# Mutating a nanobody against succinoglycan biosynthesis protein ExoI

The target was succinoglycan biosynthesis protein ExoI from the Sinorhizobium/Ensifer group.

Target sequence: MRIAMAVLTCLVLPHGATAAEPVVGTASVIDGDTIEIGGQRIQLNGVDAPEKWHVCLDESGADYRCGAESASALAAFLSASRPTRCEFVGRDRHGRPKGTCFRADGMDVNRWLVETGNAVDRETHGNGLYASAQEIARSAGAGIWRGQIDSGSR

Starting nanobody, numbered sequentially rather than by an antibody scheme: QVQLVESGGGLVQAGGSLRLSCAASGFTSSIDAVYWYRQAPGKEREWVAAINAGTGSPRYADSVKGRFTISRDNAKNTVYLQMNSLKPEDTAVYYCNVDLEGGIPFENPYWGQGTQVTVSA

All structures were computer models, and every effect on binding was predicted from them, not measured.

Mutant 1. Tyr35Lys and Ala50Asn changed a CDR1 tyrosine that rested on target Val55 and a CDR2 alanine that grazed target Asp63. Against the starting design, the pair likely lost heavily on binding. The mutant could not be placed reliably, so neither mutation could be singled out.

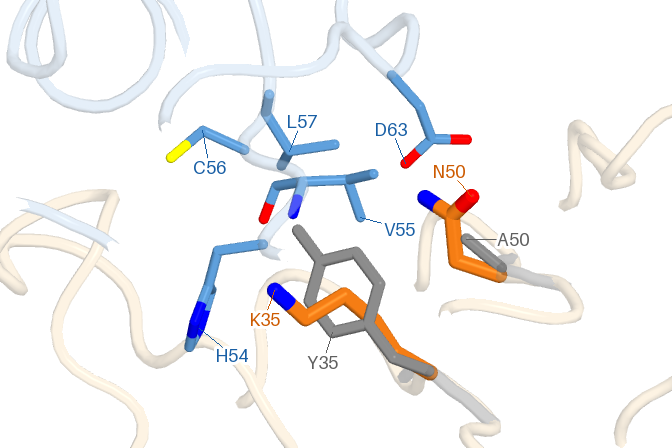
Tyr35Lys and Ala50Asn overlaid on the earlier pose near target Val55 and Asp63, with old side chains gray, new ones orange and target residues blue. The close-ups each come from a single predicted structure, whose polar contacts are dashed; the description keeps to bonds found in a majority of the models.

Mutant 2. Glu101Asp and Gly103Ser altered CDR3, where Glu101 brushed target Gln148 and Gly152, and the Gly103 backbone hydrogen-bonded to Gln148. The predicted consequence was weakened binding. No dependable pose emerged to explain why.

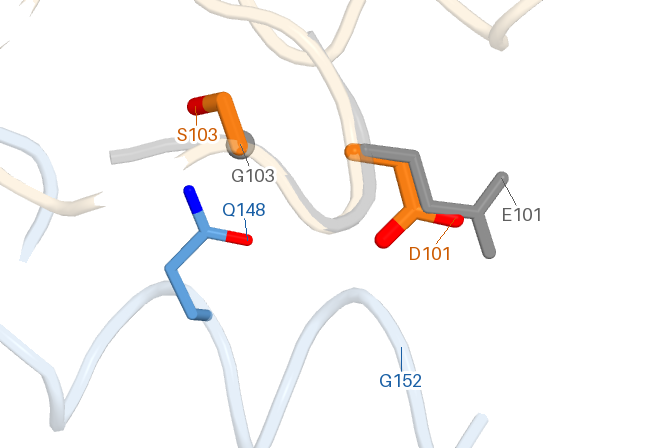
Glu101Asp and Gly103Ser overlaid on the earlier pose, with target Gln148 and Gly152.

Mutant 3. Gly103Asn replaced only the glycine bonded to target Gln148. When it was introduced into the starting design, predicted binding weakened. The pose was uncertain, though asparagine may have disturbed the local shape of the loop.

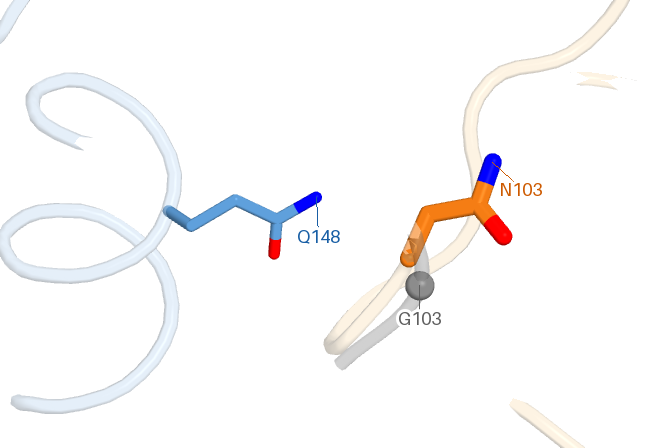
Gly103Asn overlaid on the earlier pose beside target Gln148.

Mutant 4. Asp32Gln changed a CDR1 aspartate that only skimmed target Leu57, Gln148 and Ser151. Compared with the start, it produced tighter predicted binding and became the current lead. Gln32 hydrogen-bonded to target Gln148 and the backbone of Gly147 and Ile149, and packed against Gln148 and Ile149. The binder's Leu100 backbone also gained a bond to Gln148. The longer, neutral amide probably helped by donating hydrogen bonds that aspartate could not.

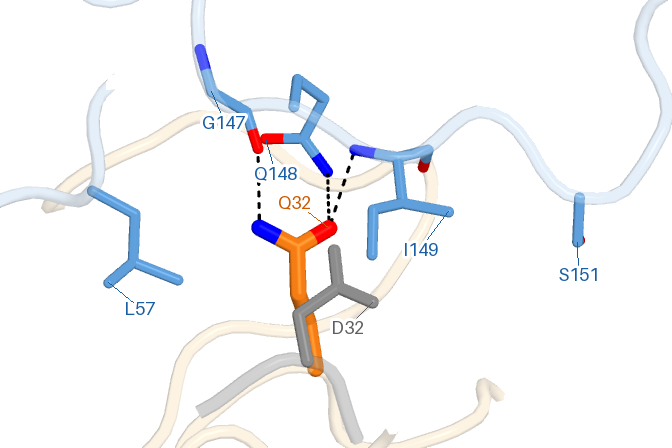
Asp32Gln with target Leu57, Gly147, Gln148, Ile149 and Ser151.

Mutant 5. Pro105Met replaced a CDR3 proline seated against target Ile144 and Trp145. Following this mutation, the nanobody was expected to bind far less tightly than the current lead. Methionine had no trustworthy placement; perhaps the loop, in this background, depended on proline's rigidity.

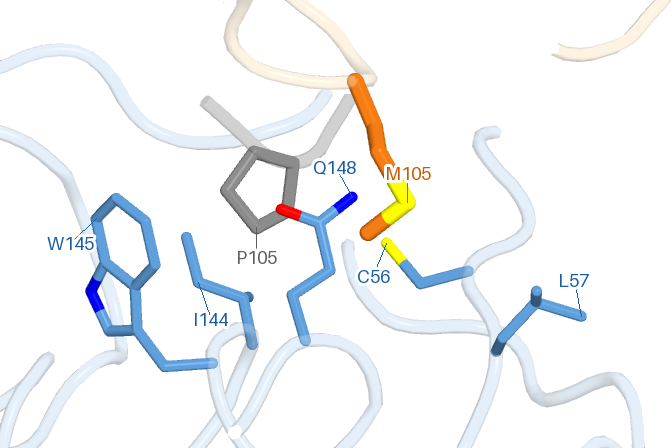
Pro105Met with target Cys56, Leu57, Ile144, Trp145 and Gln148.

Mutant 6. Gln32Asp removed the glutamine bonded to target residues 147 to 149, while Phe106Tyr changed a CDR3 ring lodged among target Asp48, Ala49, Pro50, His54, Val120 and Ile144. Against the current lead, the pair likely lost on binding. Tyr106 added hydrogen bonds to the backbone of target Asp48 and Val120, but Asp32 only grazed Gln148, and binder Leu100 and Glu101 lost contacts. The reversion plausibly explained the loss, although tyrosine's own effect was not isolated.

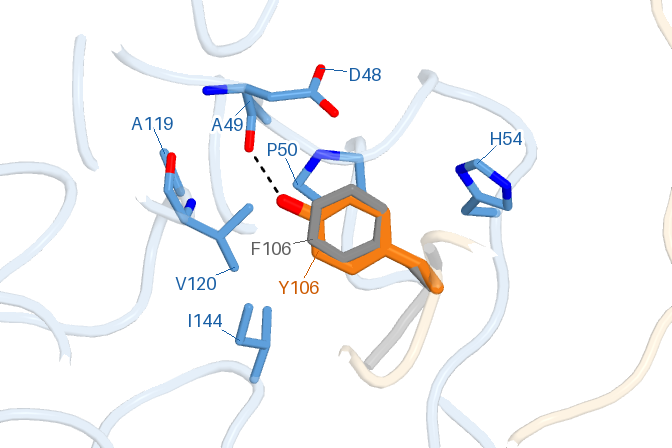
Phe106Tyr among target Asp48, Pro50, His54, Val120 and Ile144.

Mutant 7. Glu107Arg reversed a CDR3 charge that sat close to the similarly negative target Asp48. When it was introduced, predicted binding improved, and the current lead now carried Gln32 and Arg107. The arginine formed a salt bridge with target Asp48, lay against it and Val120, and hydrogen-bonded to the backbone of Asp121 and Arg122. Turning repulsion into attraction presumably outweighed the loss of a backbone bond from binder Phe106 to target His54.

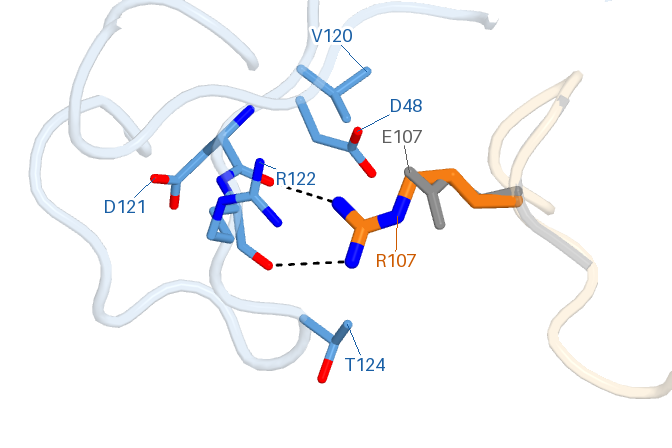
Glu107Arg with target Asp48, Val120, Asp121 and Arg122.

Mutant 8. Pro105Met was tried alongside Arg107, where the proline touched target Ile144, Trp145 and Gln148. Compared with the current lead, it produced much looser modelled binding. Met105 left Ile144 and Trp145 to lie against target Cys56, Leu57, Gly147 and Gln148, while binder Gln32 and Leu100 lost hydrogen bonds. The new packing apparently did not repay those losses here.

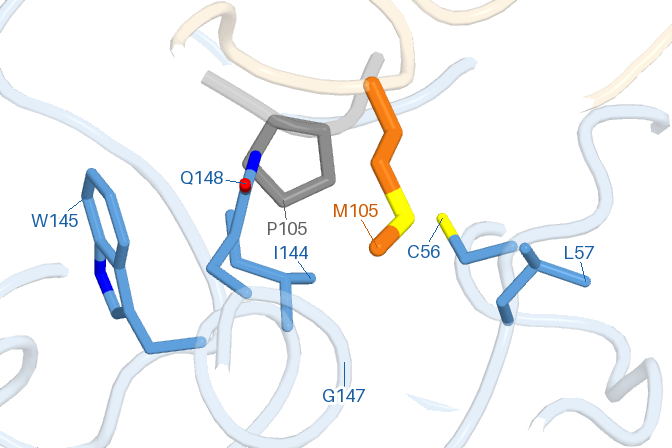
Pro105Met with target Cys56, Leu57, Ile144, Trp145, Gly147 and Gln148.

Mutant 9. Gly103Asn again replaced the glycine whose backbone bonded to target Gln148. Following the mutation, the nanobody was predicted to bind less tightly than the current lead. Asn103 kept that bond and binder Phe106 regained its bond to target His54, but binder Gln32 and Leu100 lost bonds around Gln148. The cost therefore seemed indirect.

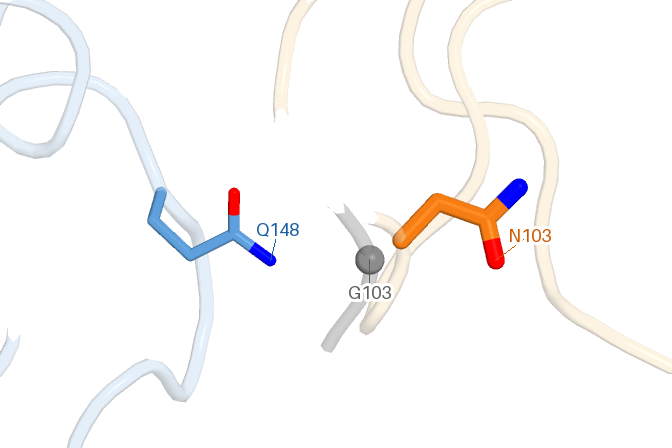
Gly103Asn beside target Gln148.

Mutant 10. Gly103Asn and Pro105Met together changed residues that both met target Gln148, with the proline also covering Ile144 and Trp145. Against the current lead, the combination likely lost on binding. Asn103 retained the backbone bond and Met105 lay on target Cys56 and Leu57, but binder Gln32 lost its hydrogen bonds, which may have contributed.

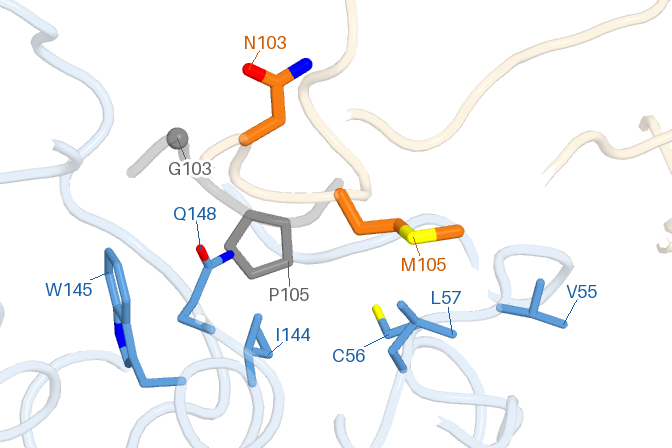
Gly103Asn and Pro105Met with target Cys56, Leu57, Ile144, Trp145 and Gln148.

Mutant 11. Tyr35Lys and Arg107Pro removed the ring on target Val55 and the arginine paired with target Asp48. The computed consequence was weaker binding than the current lead's. Lys35 hydrogen-bonded to the Val55 backbone, whereas Pro107 made no lasting contact. Losing the salt bridge was a likely cost, though it could not be separated from losing the tyrosine.

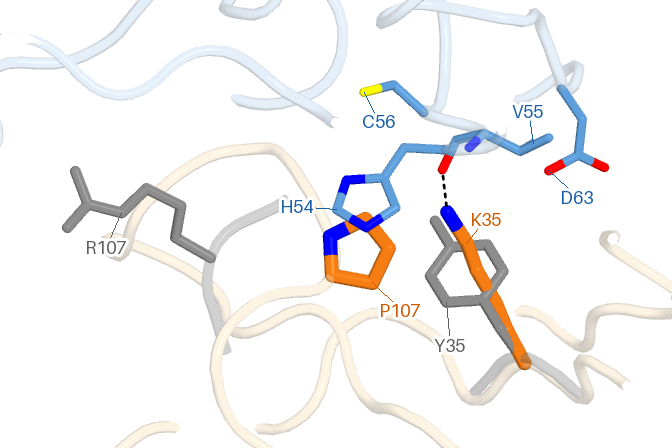
Tyr35Lys and Arg107Pro, with the old binder overlaid on the new pose, and target His54, Val55, Cys56 and Asp63.

Mutant 12. Glu101Asp shortened a side chain that now leaned on target Ile149. When it entered the current lead, modelled binding weakened. Asp101 held no consistent contact, and binder Gln32 and Leu100 lost hydrogen bonds. With the charge unchanged, reach was probably what mattered.

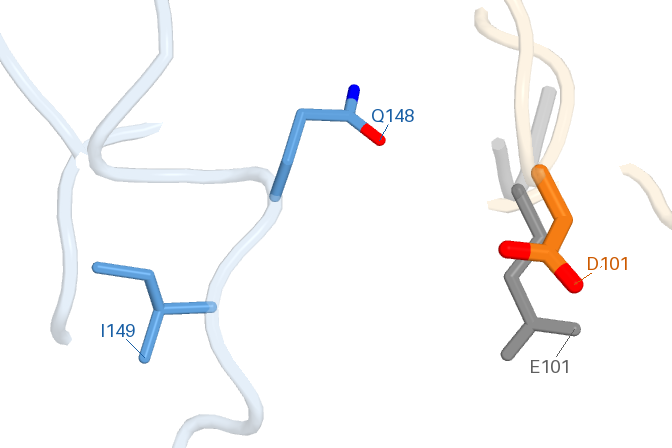
Glu101Asp with target Gln148 and Ile149.

Mutant 13. Phe106Trp enlarged the ring in the pocket formed by target Asp48, Ala49, Pro50, His54, Val120 and Ile144. Compared with the current lead, it produced looser predicted binding. Trp106 reached target Cys56 but gave up Val120 and Ile144, and binder Arg107 lost its bond to target Arg122. The indole seemed too bulky to sit as phenylalanine had.

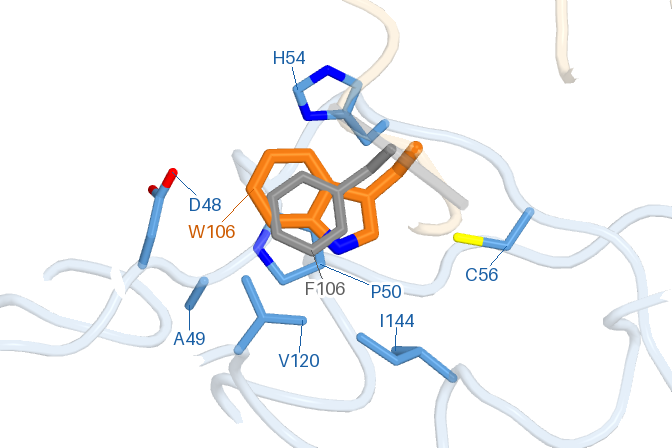
Phe106Trp among target Pro50, His54, Cys56, Val120 and Ile144.

Mutant 14. Tyr35Glu and Ile104Leu changed the tyrosine on target Val55 and a CDR3 isoleucine against target Val120 and Trp145. Following both, the nanobody was expected to bind far less tightly than the current lead. No reliable pose was available to apportion the loss, though a carboxylate would be a poor partner for valine.

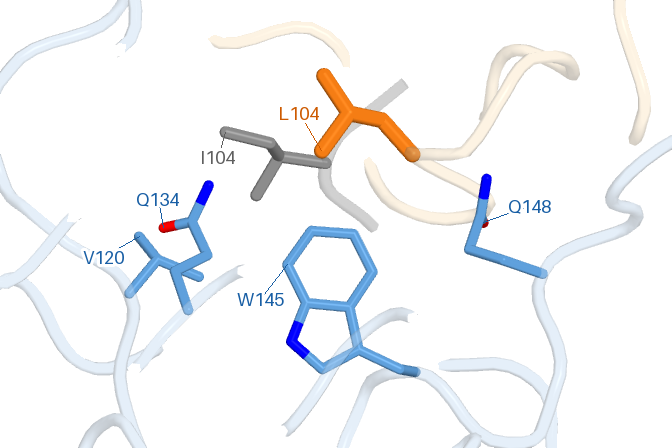
Ile104Leu overlaid on the earlier pose, with target Val120, Gln134, Trp145 and Gln148.

Mutant 15. Phe106Ile put a smaller, branched side chain where the ring had spanned from target Asp48 and His54 to Val120 and Ile144. It likely tied with the current lead on binding, and Phe106 was retained. Ile106 kept target Ala49, Pro50, Val120 and Ile144 while releasing Asp48 and His54, suggesting that these nonpolar contacts mattered more than aromaticity.

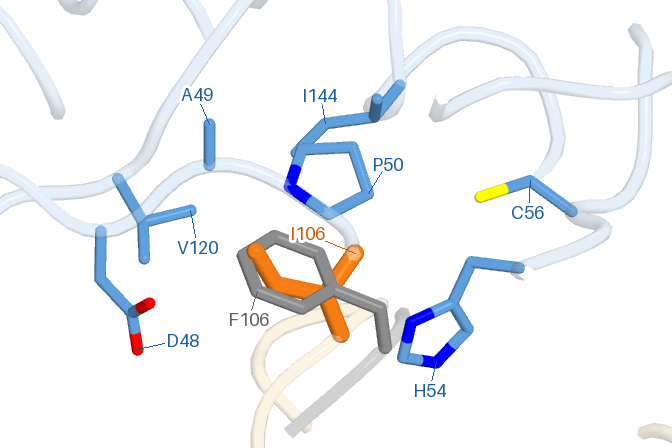
Phe106Ile among target Ala49, Pro50, His54, Val120 and Ile144.

Mutant 16. Ala33Gln and Pro105Met changed a CDR1 alanine on target Leu57 and the proline on target Ile144, Trp145 and Gln148. The predicted consequence was strengthened binding, and both joined the current lead. Gln33 stayed on Leu57, Met105 met target Cys56, Leu57, Gly147 and Gln148, and binder Gln32 lost its hydrogen bonds. Methionine alone had fared badly in the same background in mutant 8, so Gln33 made the difference, although it was never tried by itself. The two may have packed jointly around Leu57, but the contacts did not really explain the reversal.

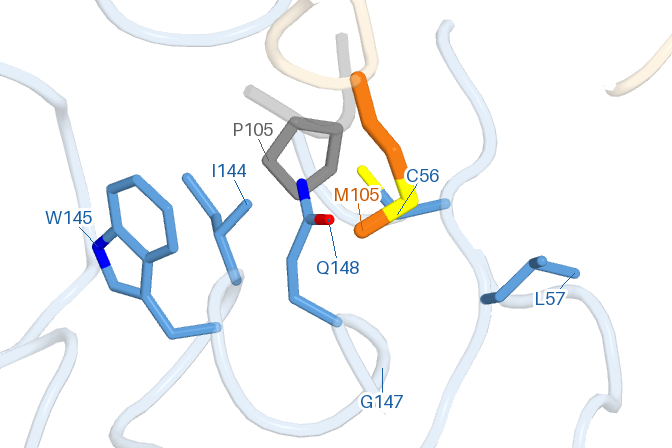
Pro105Met near target Cys56, Leu57, Ile144, Trp145, Gly147 and Gln148.

Mutant 17. Gln32Arg and Gly103Lys replaced a glutamine now without a stable partner and a glycine that now only brushed target Gln148. Compared with the current lead, they produced tighter predicted binding, and both were kept. Arg32 grazed Gln148 and the Lys103 backbone hydrogen-bonded to it, while binder Arg59 stopped packing against target Asp63. The restored backbone bond may have helped, but neither mutation was isolated, and the contacts gave neither new charge a clear role.

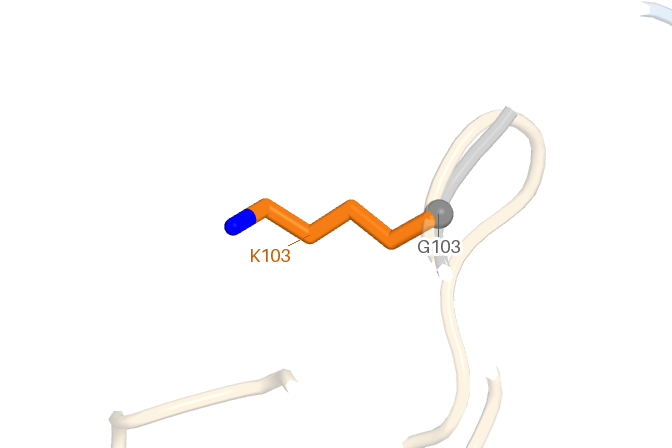
Gly103Lys, with no target residue near enough to be drawn.

Mutant 17 was the best design overall. It carried Asp32Arg, Ala33Gln, Gly103Lys, Pro105Met and Glu107Arg, had a confidently modelled interface, and was predicted to bind far better than the start.

Final sequence: QVQLVESGGGLVQAGGSLRLSCAASGFTSSIRQVYWYRQAPGKEREWVAAINAGTGSPRYADSVKGRFTISRDNAKNTVYLQMNSLKPEDTAVYYCNVDLEGKIMFRNPYWGQGTQVTVSA

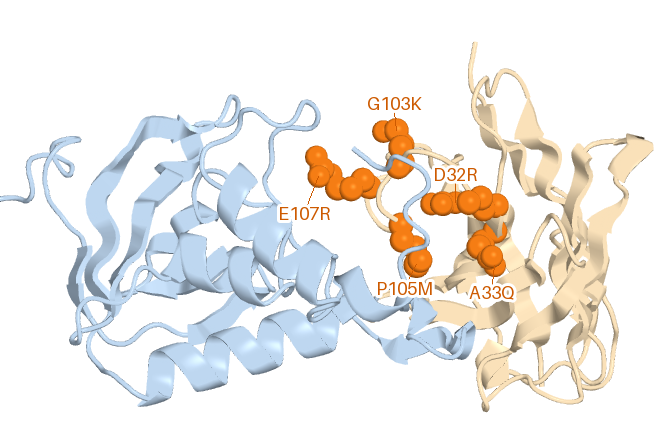
The whole final complex, with the target pale blue, the binder pale orange and side chains that differ from the start as orange spheres.

The predictions favored a nonpolar CDR3 core followed by a positive charge. Binder Ile104 lay on target Val120 and Trp145, phenylalanine or isoleucine at 106 filled the pocket by target Pro50 and Ile144, and Arg107 paired with target Asp48. Binder Met105, on target Cys56 and Leu57, was favored only with Gln33, and Lys103 was tested only with Arg32. The backbone at both 103 and 105 bonded to target Gln148. On the neighbouring surface, binder Tyr35 and Trp47 covered target Val55, binder Tyr37, Arg45 and Trp111 met target Trp53, and binder Arg59 formed a salt bridge with target Asp63.

The predictions disfavored glutamate at binder position 107, tryptophan at 106, aspartate at 101 or 32, and asparagine at 103 in the backgrounds tried. Charged replacements for Tyr35 also looked best avoided, although they were only ever tested alongside another mutation.